The target is [ribosomal protein bS18]-alanine N-acetyltransferase from Moraxella.

Target sequence: MTVFLNFTTPSTLQSSGHLSSISRIECELFNDAWDGLAVHSLLGQFGAGVIICCDDDDKLLGYCIYQIVFETAEILRIGTDSHHQRQGVGSALLYEFIKLCKNKAVQRILLEVRADNISAIRLYERHGFYQIDVRAGYYKDEFETVDALILQKDL

Starting binder sequence: MDKLEKLLERFGKKLSSKDKKLLKELKSSNSKFTKELEEFADRVEDDGMDDDEAAEAFMSFLRQIYRFR

Folding the sequences together gives this model.
Amino acid sequence: MTVFLNFTTPSTLQSSGHLSSISRIECELFNDAWDGLAVHSLLGQFGAGVIICCDDDDKLLGYCIYQIVFETAEILRIGTDSHHQRQGVGSALLYEFIKLCKNKAVQRILLEVRADNISAIRLYERHGFYQIDVRAGYYKDEFETVDALILQKDL
Amino acid sequence: MDKLEKLLERFGKKLSSKDKKLLKELKSSNSKFTKELEEFADRVEDDGMDDDEAAEAFMSFLRQIYRFR
């Protein structure tokens, strides 16, 4: 059985013990991993929060970091534990975030995604997101340049 | 427009140098953002936000517009 928790205060996320688990998954998944300090600082911003998905043993399966400013929401990051990818955790997190947004009368959800992240794009499209823009060469490092797609869901 | 100017006077000193640069870029774009900024000013007033809360909301609002505009 899985549990969803929503954190909007940095101190409650820190005291939960999940901040370190989020940081671990970040390092496993992202070249530009957010460390615990960055996530903590983000939750101090207006409208910021994180929904987590845990198993029965309070083990972190995934997280969705977001920001809601009035009628517009943004998904800043979705990460899932590498052993639970393709098991519906990402879809469940997205569904829970969409439900939260509807309860807050959000009118649109926006996100940026790497153009080469086909599985994430398909996930978002299954949930009604569509492309509204492209940022050429947004993801750039020493070895690659990848466009960012801007996706939107109307609520 | 007058509501937006009054709002910027309330918390302009609370803006970081990065946030001030972002505001200048949005203003120079001469886009449809003026309407969105006026609606923001109305929301701050209607919700009764104090200066600290309004400043934080404003900066989050600007960062979202900049990311997606």

Nothing here has been measured: every structure and every effect on binding comes from computational prediction.

The starting binder is the first template. Its Arg43 lies against target Phe70 and forms a salt bridge with Glu71, its Arg63 grazes target Gln45, and its Gln64 rests on target Val69 and Thr72. Is a candidate with R43L+R63K+Q64S weaker or stronger?

Prediction: Weaker. The candidate has no reliable bound position, so its contacts are unknown. Leucine cannot form a salt bridge and serine covers less surface than glutamine, but no single mutation can be blamed.

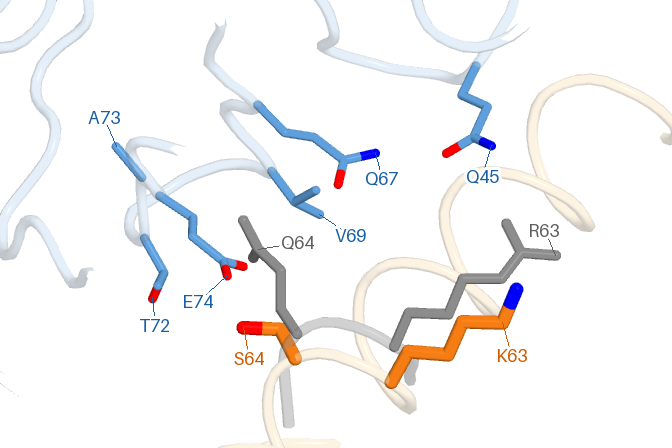
Q64S and R63K near target Gln45, Val69 and Thr72, with old side chains in gray, new ones in orange and target residues in blue. Only one of the repeated predictions is pictured each time, with dashes for its possible hydrogen bonds; the text counts only contacts that most of the models share.

Ala57, in the binder's fourth helix, sits against Phe46 in a target loop. Would A57R be expected to raise or lower binding relative to the template?

Prediction: Lower it, most likely. The model cannot place this binder with confidence. A long, charged side chain may simply not fit where a methyl group meets the aromatic ring.

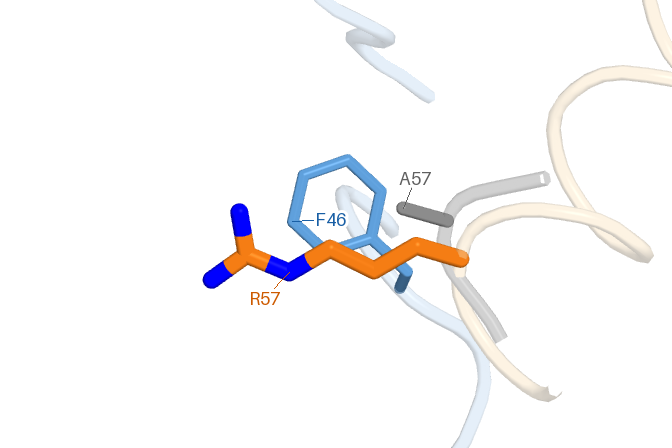
A57R beside target Phe46.

Arg43, in the binder's third helix, touches target Phe70 and Glu71. Is R43K worth making?

Prediction: Not for binding; no change is expected. Lysine keeps the packing and the salt bridge, which suggests that either long, positive side chain serves. Binder Val44 gains contact with Phe70 and binder Gln64 hydrogen-bonds to the target's Thr72 backbone, but the template stays.

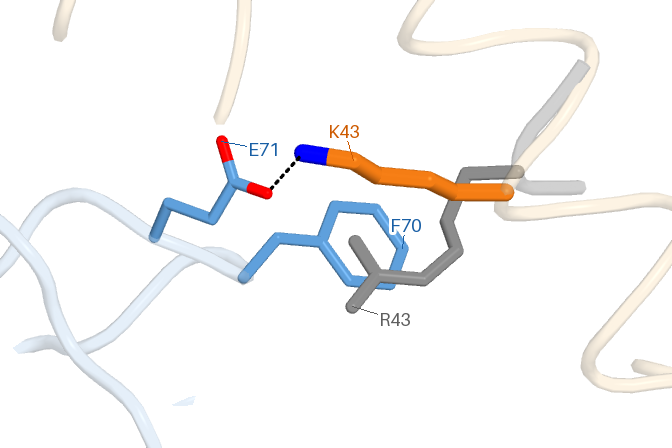
R43K with target Phe70 and Glu71.

Binder Arg67 forms salt bridges with target Glu74 and Glu112 and a backbone hydrogen bond to Arg135. Binder Glu56 skims target Gly44 and Phe46, while Arg43 pairs with Glu71. Does R43Q+E56T+R67Q make the binder weaker or stronger?

Prediction: Weaker, with no trustworthy model of the complex. Neutral glutamines replace positive charges that faced target glutamates, a plausible cause, although the mutations are not separated.

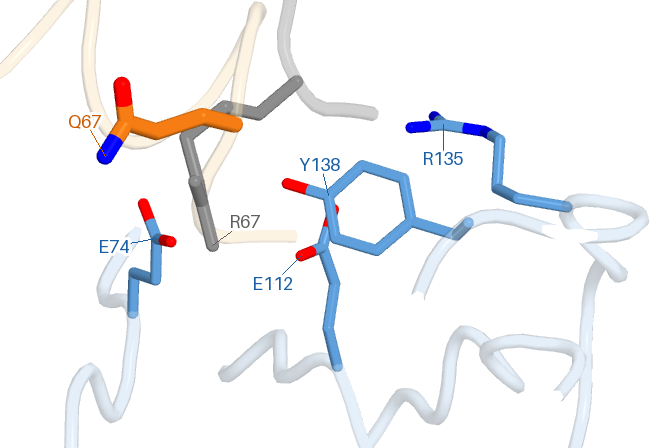
R67Q overlaid on the template's pose, with target Glu74, Glu112, Arg135 and Tyr138.

The binder ends in Arg69, which only brushes target Arg135. Should R69L raise or lower binding?

Prediction: Neither; binding likely stays the same, and the template is kept. Leucine is just as marginal a neighbor to Arg135, so this side chain seems to contribute little.

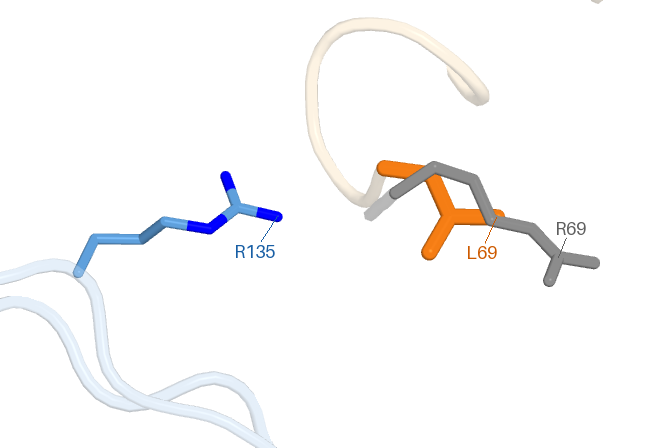
R69L near target Arg135.

Binder Arg43 meets target Phe70 and Glu71, and binder Ala57 meets target Phe46. Is there anything to gain from R43Y+A57L?

Prediction: Probably not; binding is predicted to fall, and the bound arrangement is uncertain. Tyrosine gives up the charge at 43, and leucine, like arginine earlier, may crowd position 57. Either could be responsible.

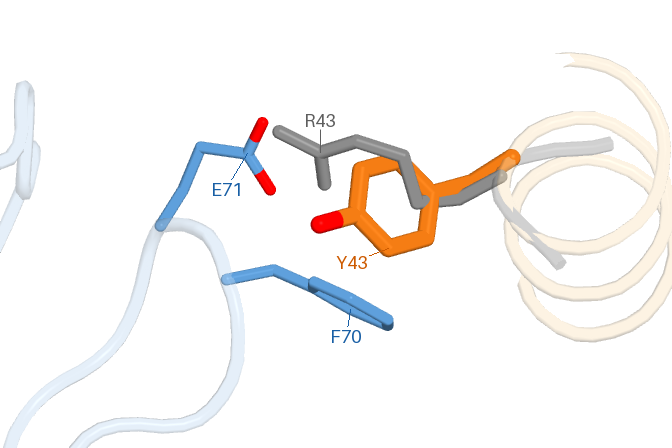
R43Y overlaid on the template's pose, with target Phe70 and Glu71.

Glu39, in the binder's third helix, has no lasting contact with the target. Is the binder weaker or stronger with E39R?

Prediction: Stronger, and this becomes the template. Arg39 has no lasting contact here either. Binder Arg69 gains a backbone hydrogen bond to target Arg135, bringing like charges close, while binder Arg67 loses its salt bridge to Glu112. These shifts do not clearly explain the gain, though a more positive binder may suit the target's acidic residues.

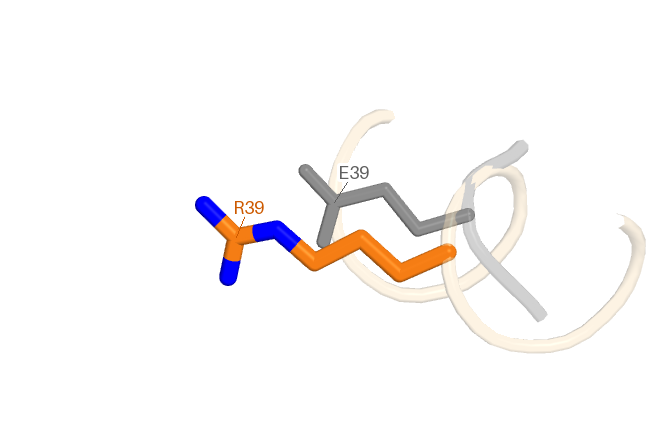
E39R, with no target residue close enough to draw.

Binder Gln64 lies on Val69 and Thr72, both in target strands. Would Q64I raise or lower binding?

Prediction: Raise it, most likely, so Q64I is carried forward. Ile64 settles against target Gln67 and Val69, where a branched hydrocarbon probably fits better than a polar amide. Elsewhere, binder Glu36 pairs with target Arg108, binder Phe40 reaches Val69, and binder Arg67 recovers its salt bridge to Glu112.

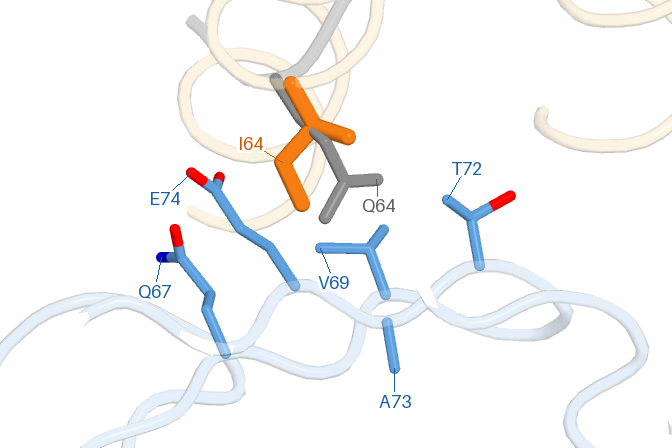
Q64I among target Gln67, Val69 and Thr72.

Binder Ser60 hydrogen-bonds to target Gln67 and the Phe46 backbone. Binder Asp47 and Ile65 lightly touch target Phe70 and Arg108, respectively. Is D47N+S60A+I65L worth trying?

Prediction: Probably, yes. A gain in binding is predicted, and all three join the template. Ala60 gives up the hydrogen bonds, and each new side chain makes only glancing contact. Binder Arg43 now packs against target Glu71 and Phe61 against Val69, while Ile64 loosens. The serine's bonds appear dispensable, but the source of the gain is unclear.

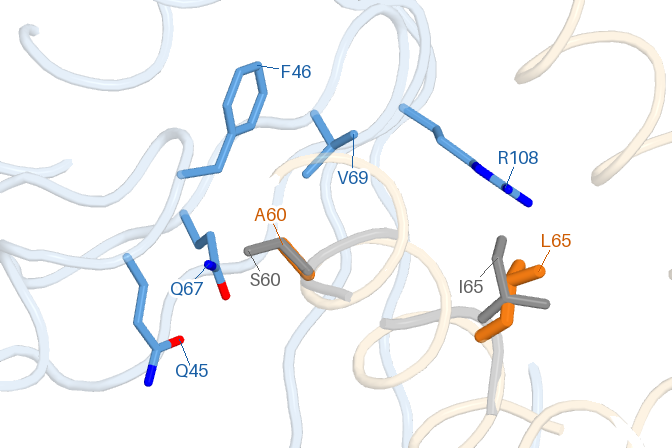
S60A and I65L with target Phe46, Gln67, Val69 and Arg108.

Binder Lys13 is away from the interface and Glu56 grazes target Phe46. Binder Arg43 pairs with target Glu71, and Arg67 with Glu74 and Glu112. Weaker or stronger with K13S+R43K+E56Q+R67K?

Prediction: Stronger, making this the new template. The lysines preserve the salt bridges, and Lys67 also packs against Glu112. Ser13 stays clear of the target and Gln56 remains peripheral. R43K alone made no difference earlier, so the benefit may come from the others, with no way to single one out.

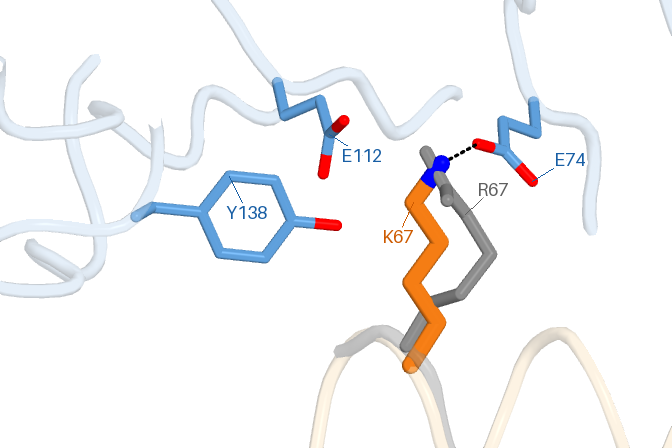
R67K with target Glu74, Glu112 and Tyr138.

Neither Ser17, in the binder's second helix, nor Phe58, in its fourth, holds a steady contact with the target. Which way would S17D+F58L move binding?

Prediction: Neither way; it is likely unchanged. The replacements also stay off the target, which may be why they matter little, and they are not kept.

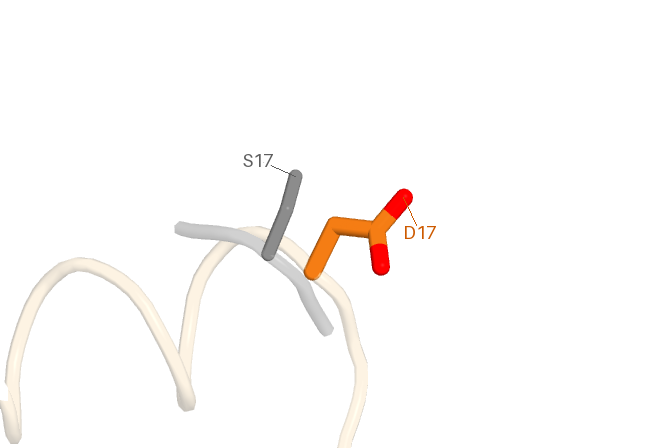
S17D, with no target residue within drawing range.

Binder Lys67 forms salt bridges with target Glu74 and Glu112, and its backbone bonds to Arg135. Is K67F a worthwhile mutation?

Prediction: Probably not; binding is predicted to fall sharply. The ring lies against target Glu112 and Tyr138 and the backbone bond survives, but the salt bridges vanish, as does binder Arg69's backbone bond to Arg135. This lone mutation suggests that aromatic packing cannot replace a positive charge between the glutamates.

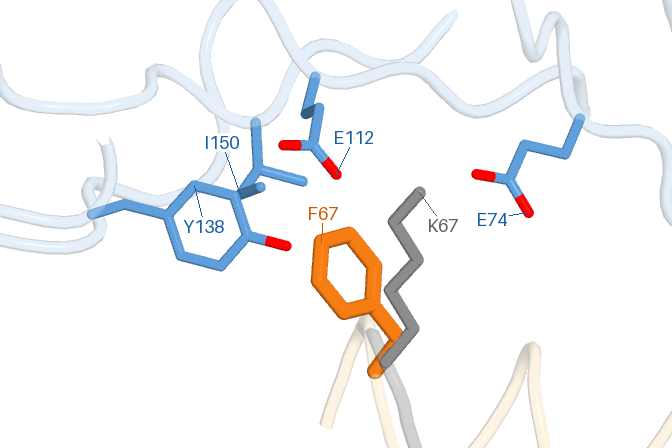
K67F with target Glu74, Glu112, Tyr138 and Ile150.

In the current template, Arg39 has a salt bridge to target Glu71, Ala60 skims target Phe46, Gln67 and Val69, and Lys67 pairs with target Glu74 and Glu112. Does R39M+A60G+K67R weaken or strengthen binding?

Prediction: It is much weaker, and the template stands. Met39 loses touch with the target, Gly60 no longer reaches Phe46, and binder Phe40 comes off Val69. Arg67 keeps the salt bridges, as it did in earlier templates. Suspicion therefore falls more on the lost charge at 39 or on glycine's tendency to loosen helices, though neither is tested alone.

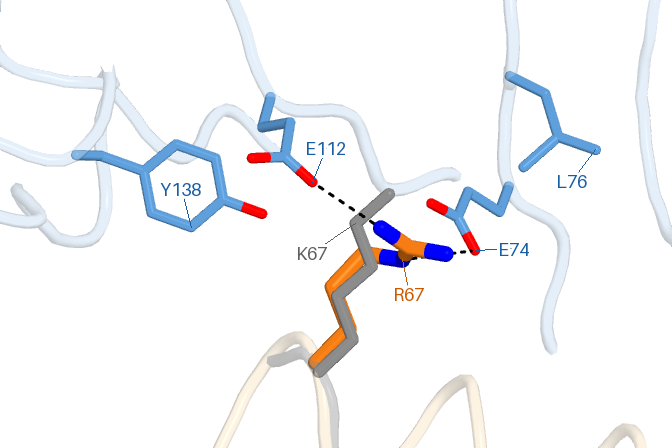
K67R with target Glu74, Leu76, Glu112 and Tyr138.

Binder Leu22, Phe33 and Leu62 sit in the second, third and fourth helices, none in sustained contact with the target. Would L22Q+F33Y+L62I raise or lower binding?

Prediction: Raise it, most likely, and the template takes all three. The new residues make no sustained contact either, so the interface offers no explanation. An effect on how the binder's own helices pack is possible.

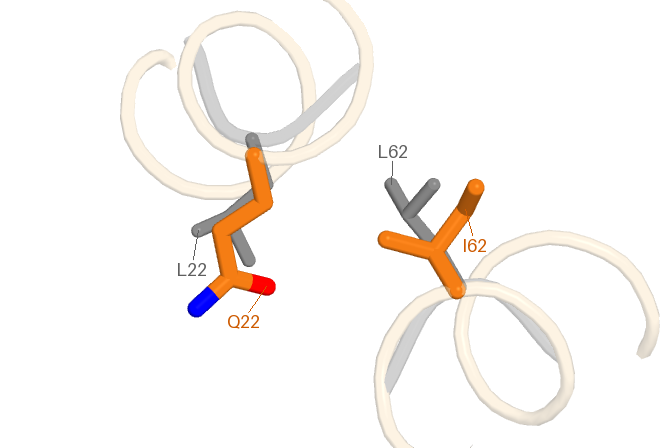
L22Q and L62I, with no target residue near enough to show.

Binder Val44 rests on target Phe70, Met49 on Phe46 and Phe70, and Phe61 on Val69, while binder Leu37 is off the interface. Is L37F+V44A+M49L+F61L worth it?

Prediction: Not for binding; no change is expected, and the template is retained. Phe37 stays off the target, Ala44 only grazes Phe70, Leu49 holds Phe46 alone, and Leu61 still covers Val69. Binder Asn47 moves onto Phe70, while Lys43 loses its salt bridge and Glu53 its contact with Phe46. This hydrophobic patch seems to tolerate some rearrangement.

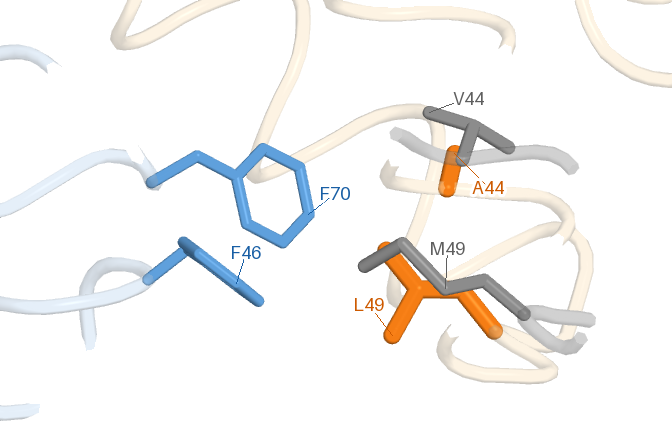
M49L and V44A with target Phe46 and Phe70.

Binder Glu36 pairs with target Arg108, and Lys67 with Glu74 and Glu112. Binder Phe68 nestles against target Glu74, Leu110, Leu111 and Ile150. Is the candidate with E36L+K67Y+F68I weaker or stronger?

Prediction: Far weaker, so it is set aside. Leu36 merely brushes Arg108, Tyr67 retains only the backbone bond to Arg135, and Ile68 reaches just Leu110 and Ile150. Binder Arg69 also loses its backbone bond. The result echoes K67F, although the lost charge at 36 and smaller side chain at 68 may contribute.

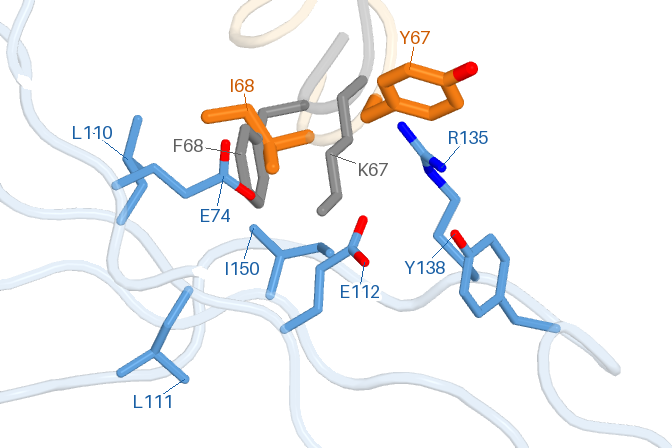
F68I and K67Y with target Glu74, Leu110, Glu112 and Ile150.

Binder Ile64 now lightly touches target Gln67, Val69, Thr72, Glu74 and Leu110. Binder Gln56 skims target Phe46, and Glu36 pairs with Arg108. Should E36D+Q56L+I64T raise or lower binding?

Prediction: Lower it, most likely by a lot, leaving the template in place. Asp36 keeps the salt bridge and Leu56 stays peripheral, but Thr64 no longer reaches Val69 or Leu110. Binder Tyr33 gains contact with Arg108, while Phe40 leaves Val69, Val44 leaves Phe70, and Arg63 loses a hydrogen bond to target Gln67. Given the earlier gain from Q64I, the smaller, more polar threonine is a plausible but unproven cause.

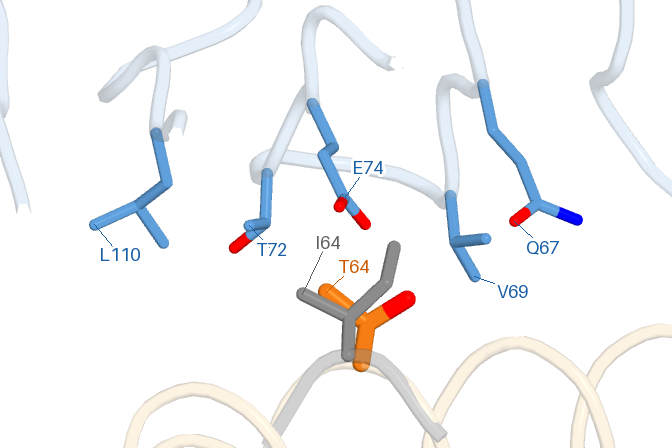
I64T with target Gln67, Val69, Thr72, Glu74 and Leu110.

Phe11, in the binder's first helix, has no stable target contact, and binder Lys43 lies on target Phe70 and pairs with Glu71. Is F11L+K43R worth making?

Prediction: Probably, yes. Binding is predicted to improve, and both mutations are kept. Arg43 makes the same contacts as lysine and Leu11 stays off the target, so the contacts leave the gain unexplained.

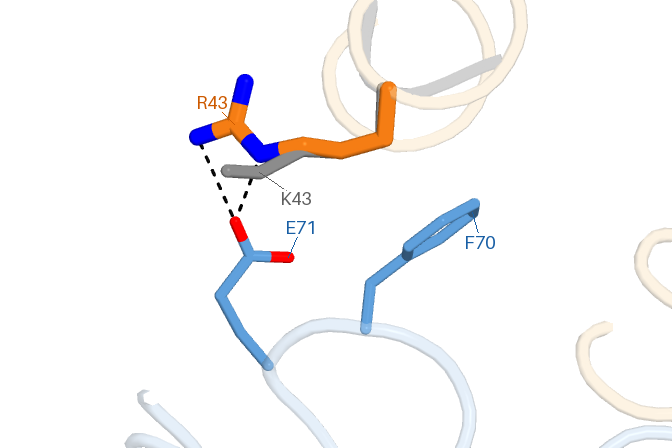
K43R with target Phe70 and Glu71.

This candidate is the best overall, with a confidently modelled interface and far stronger predicted binding than the starting binder. It carries F11L+K13S+L22Q+F33Y+E39R+D47N+E56Q+S60A+L62I+Q64I+I65L+R67K, with position 43 back at arginine.

Final binder sequence: MDKLEKLLERLGSKLSSKDKKQLKELKSSNSKYTKELERFADRVEDNGMDDDEAAQAFMAFIRILYKFR

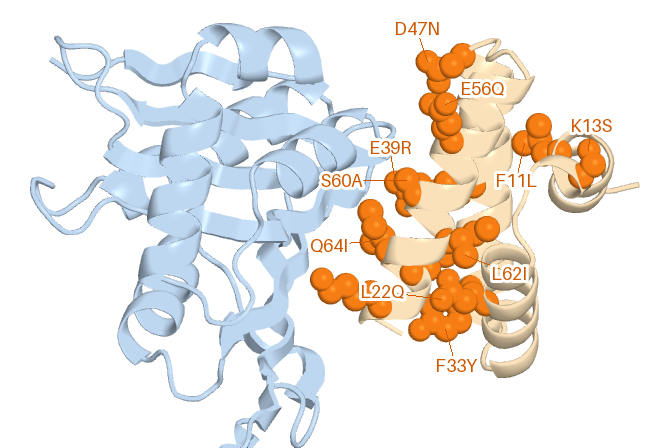
The final complex, with the target in pale blue, the binder in pale orange and side chains that differ from the start as orange spheres.

The predictions favor a binder that combines hydrophobic cover with well-placed charges. Binder Phe40, Val44, Met49, Ala57 and Phe61, helped by Glu53, cover target Phe46, Val69 and Phe70, and binder Phe68 fills the surface around target Leu110, Leu111 and Ile150. Position 57 appears to need a small side chain, and position 64 does best with hydrophobic isoleucine among the residues tried.

The favored charges are lysine or arginine at binder position 67, facing target Glu74 and Glu112, and at 43, facing Glu71. Arginine is also preferred to glutamate at 39. Binder Glu36 pairs with target Arg108, binder Arg63 engages target Gln67 and Glu74, and binder residues 67 and 69 make backbone hydrogen bonds to Arg135.

The predictions argue most directly against an aromatic ring at 67 and a bulky side chain at 57. On evidence from combined mutations only, they also discourage a neutral residue at 43, glycine at 60, a small polar residue at 64 and replacing the ring at 68.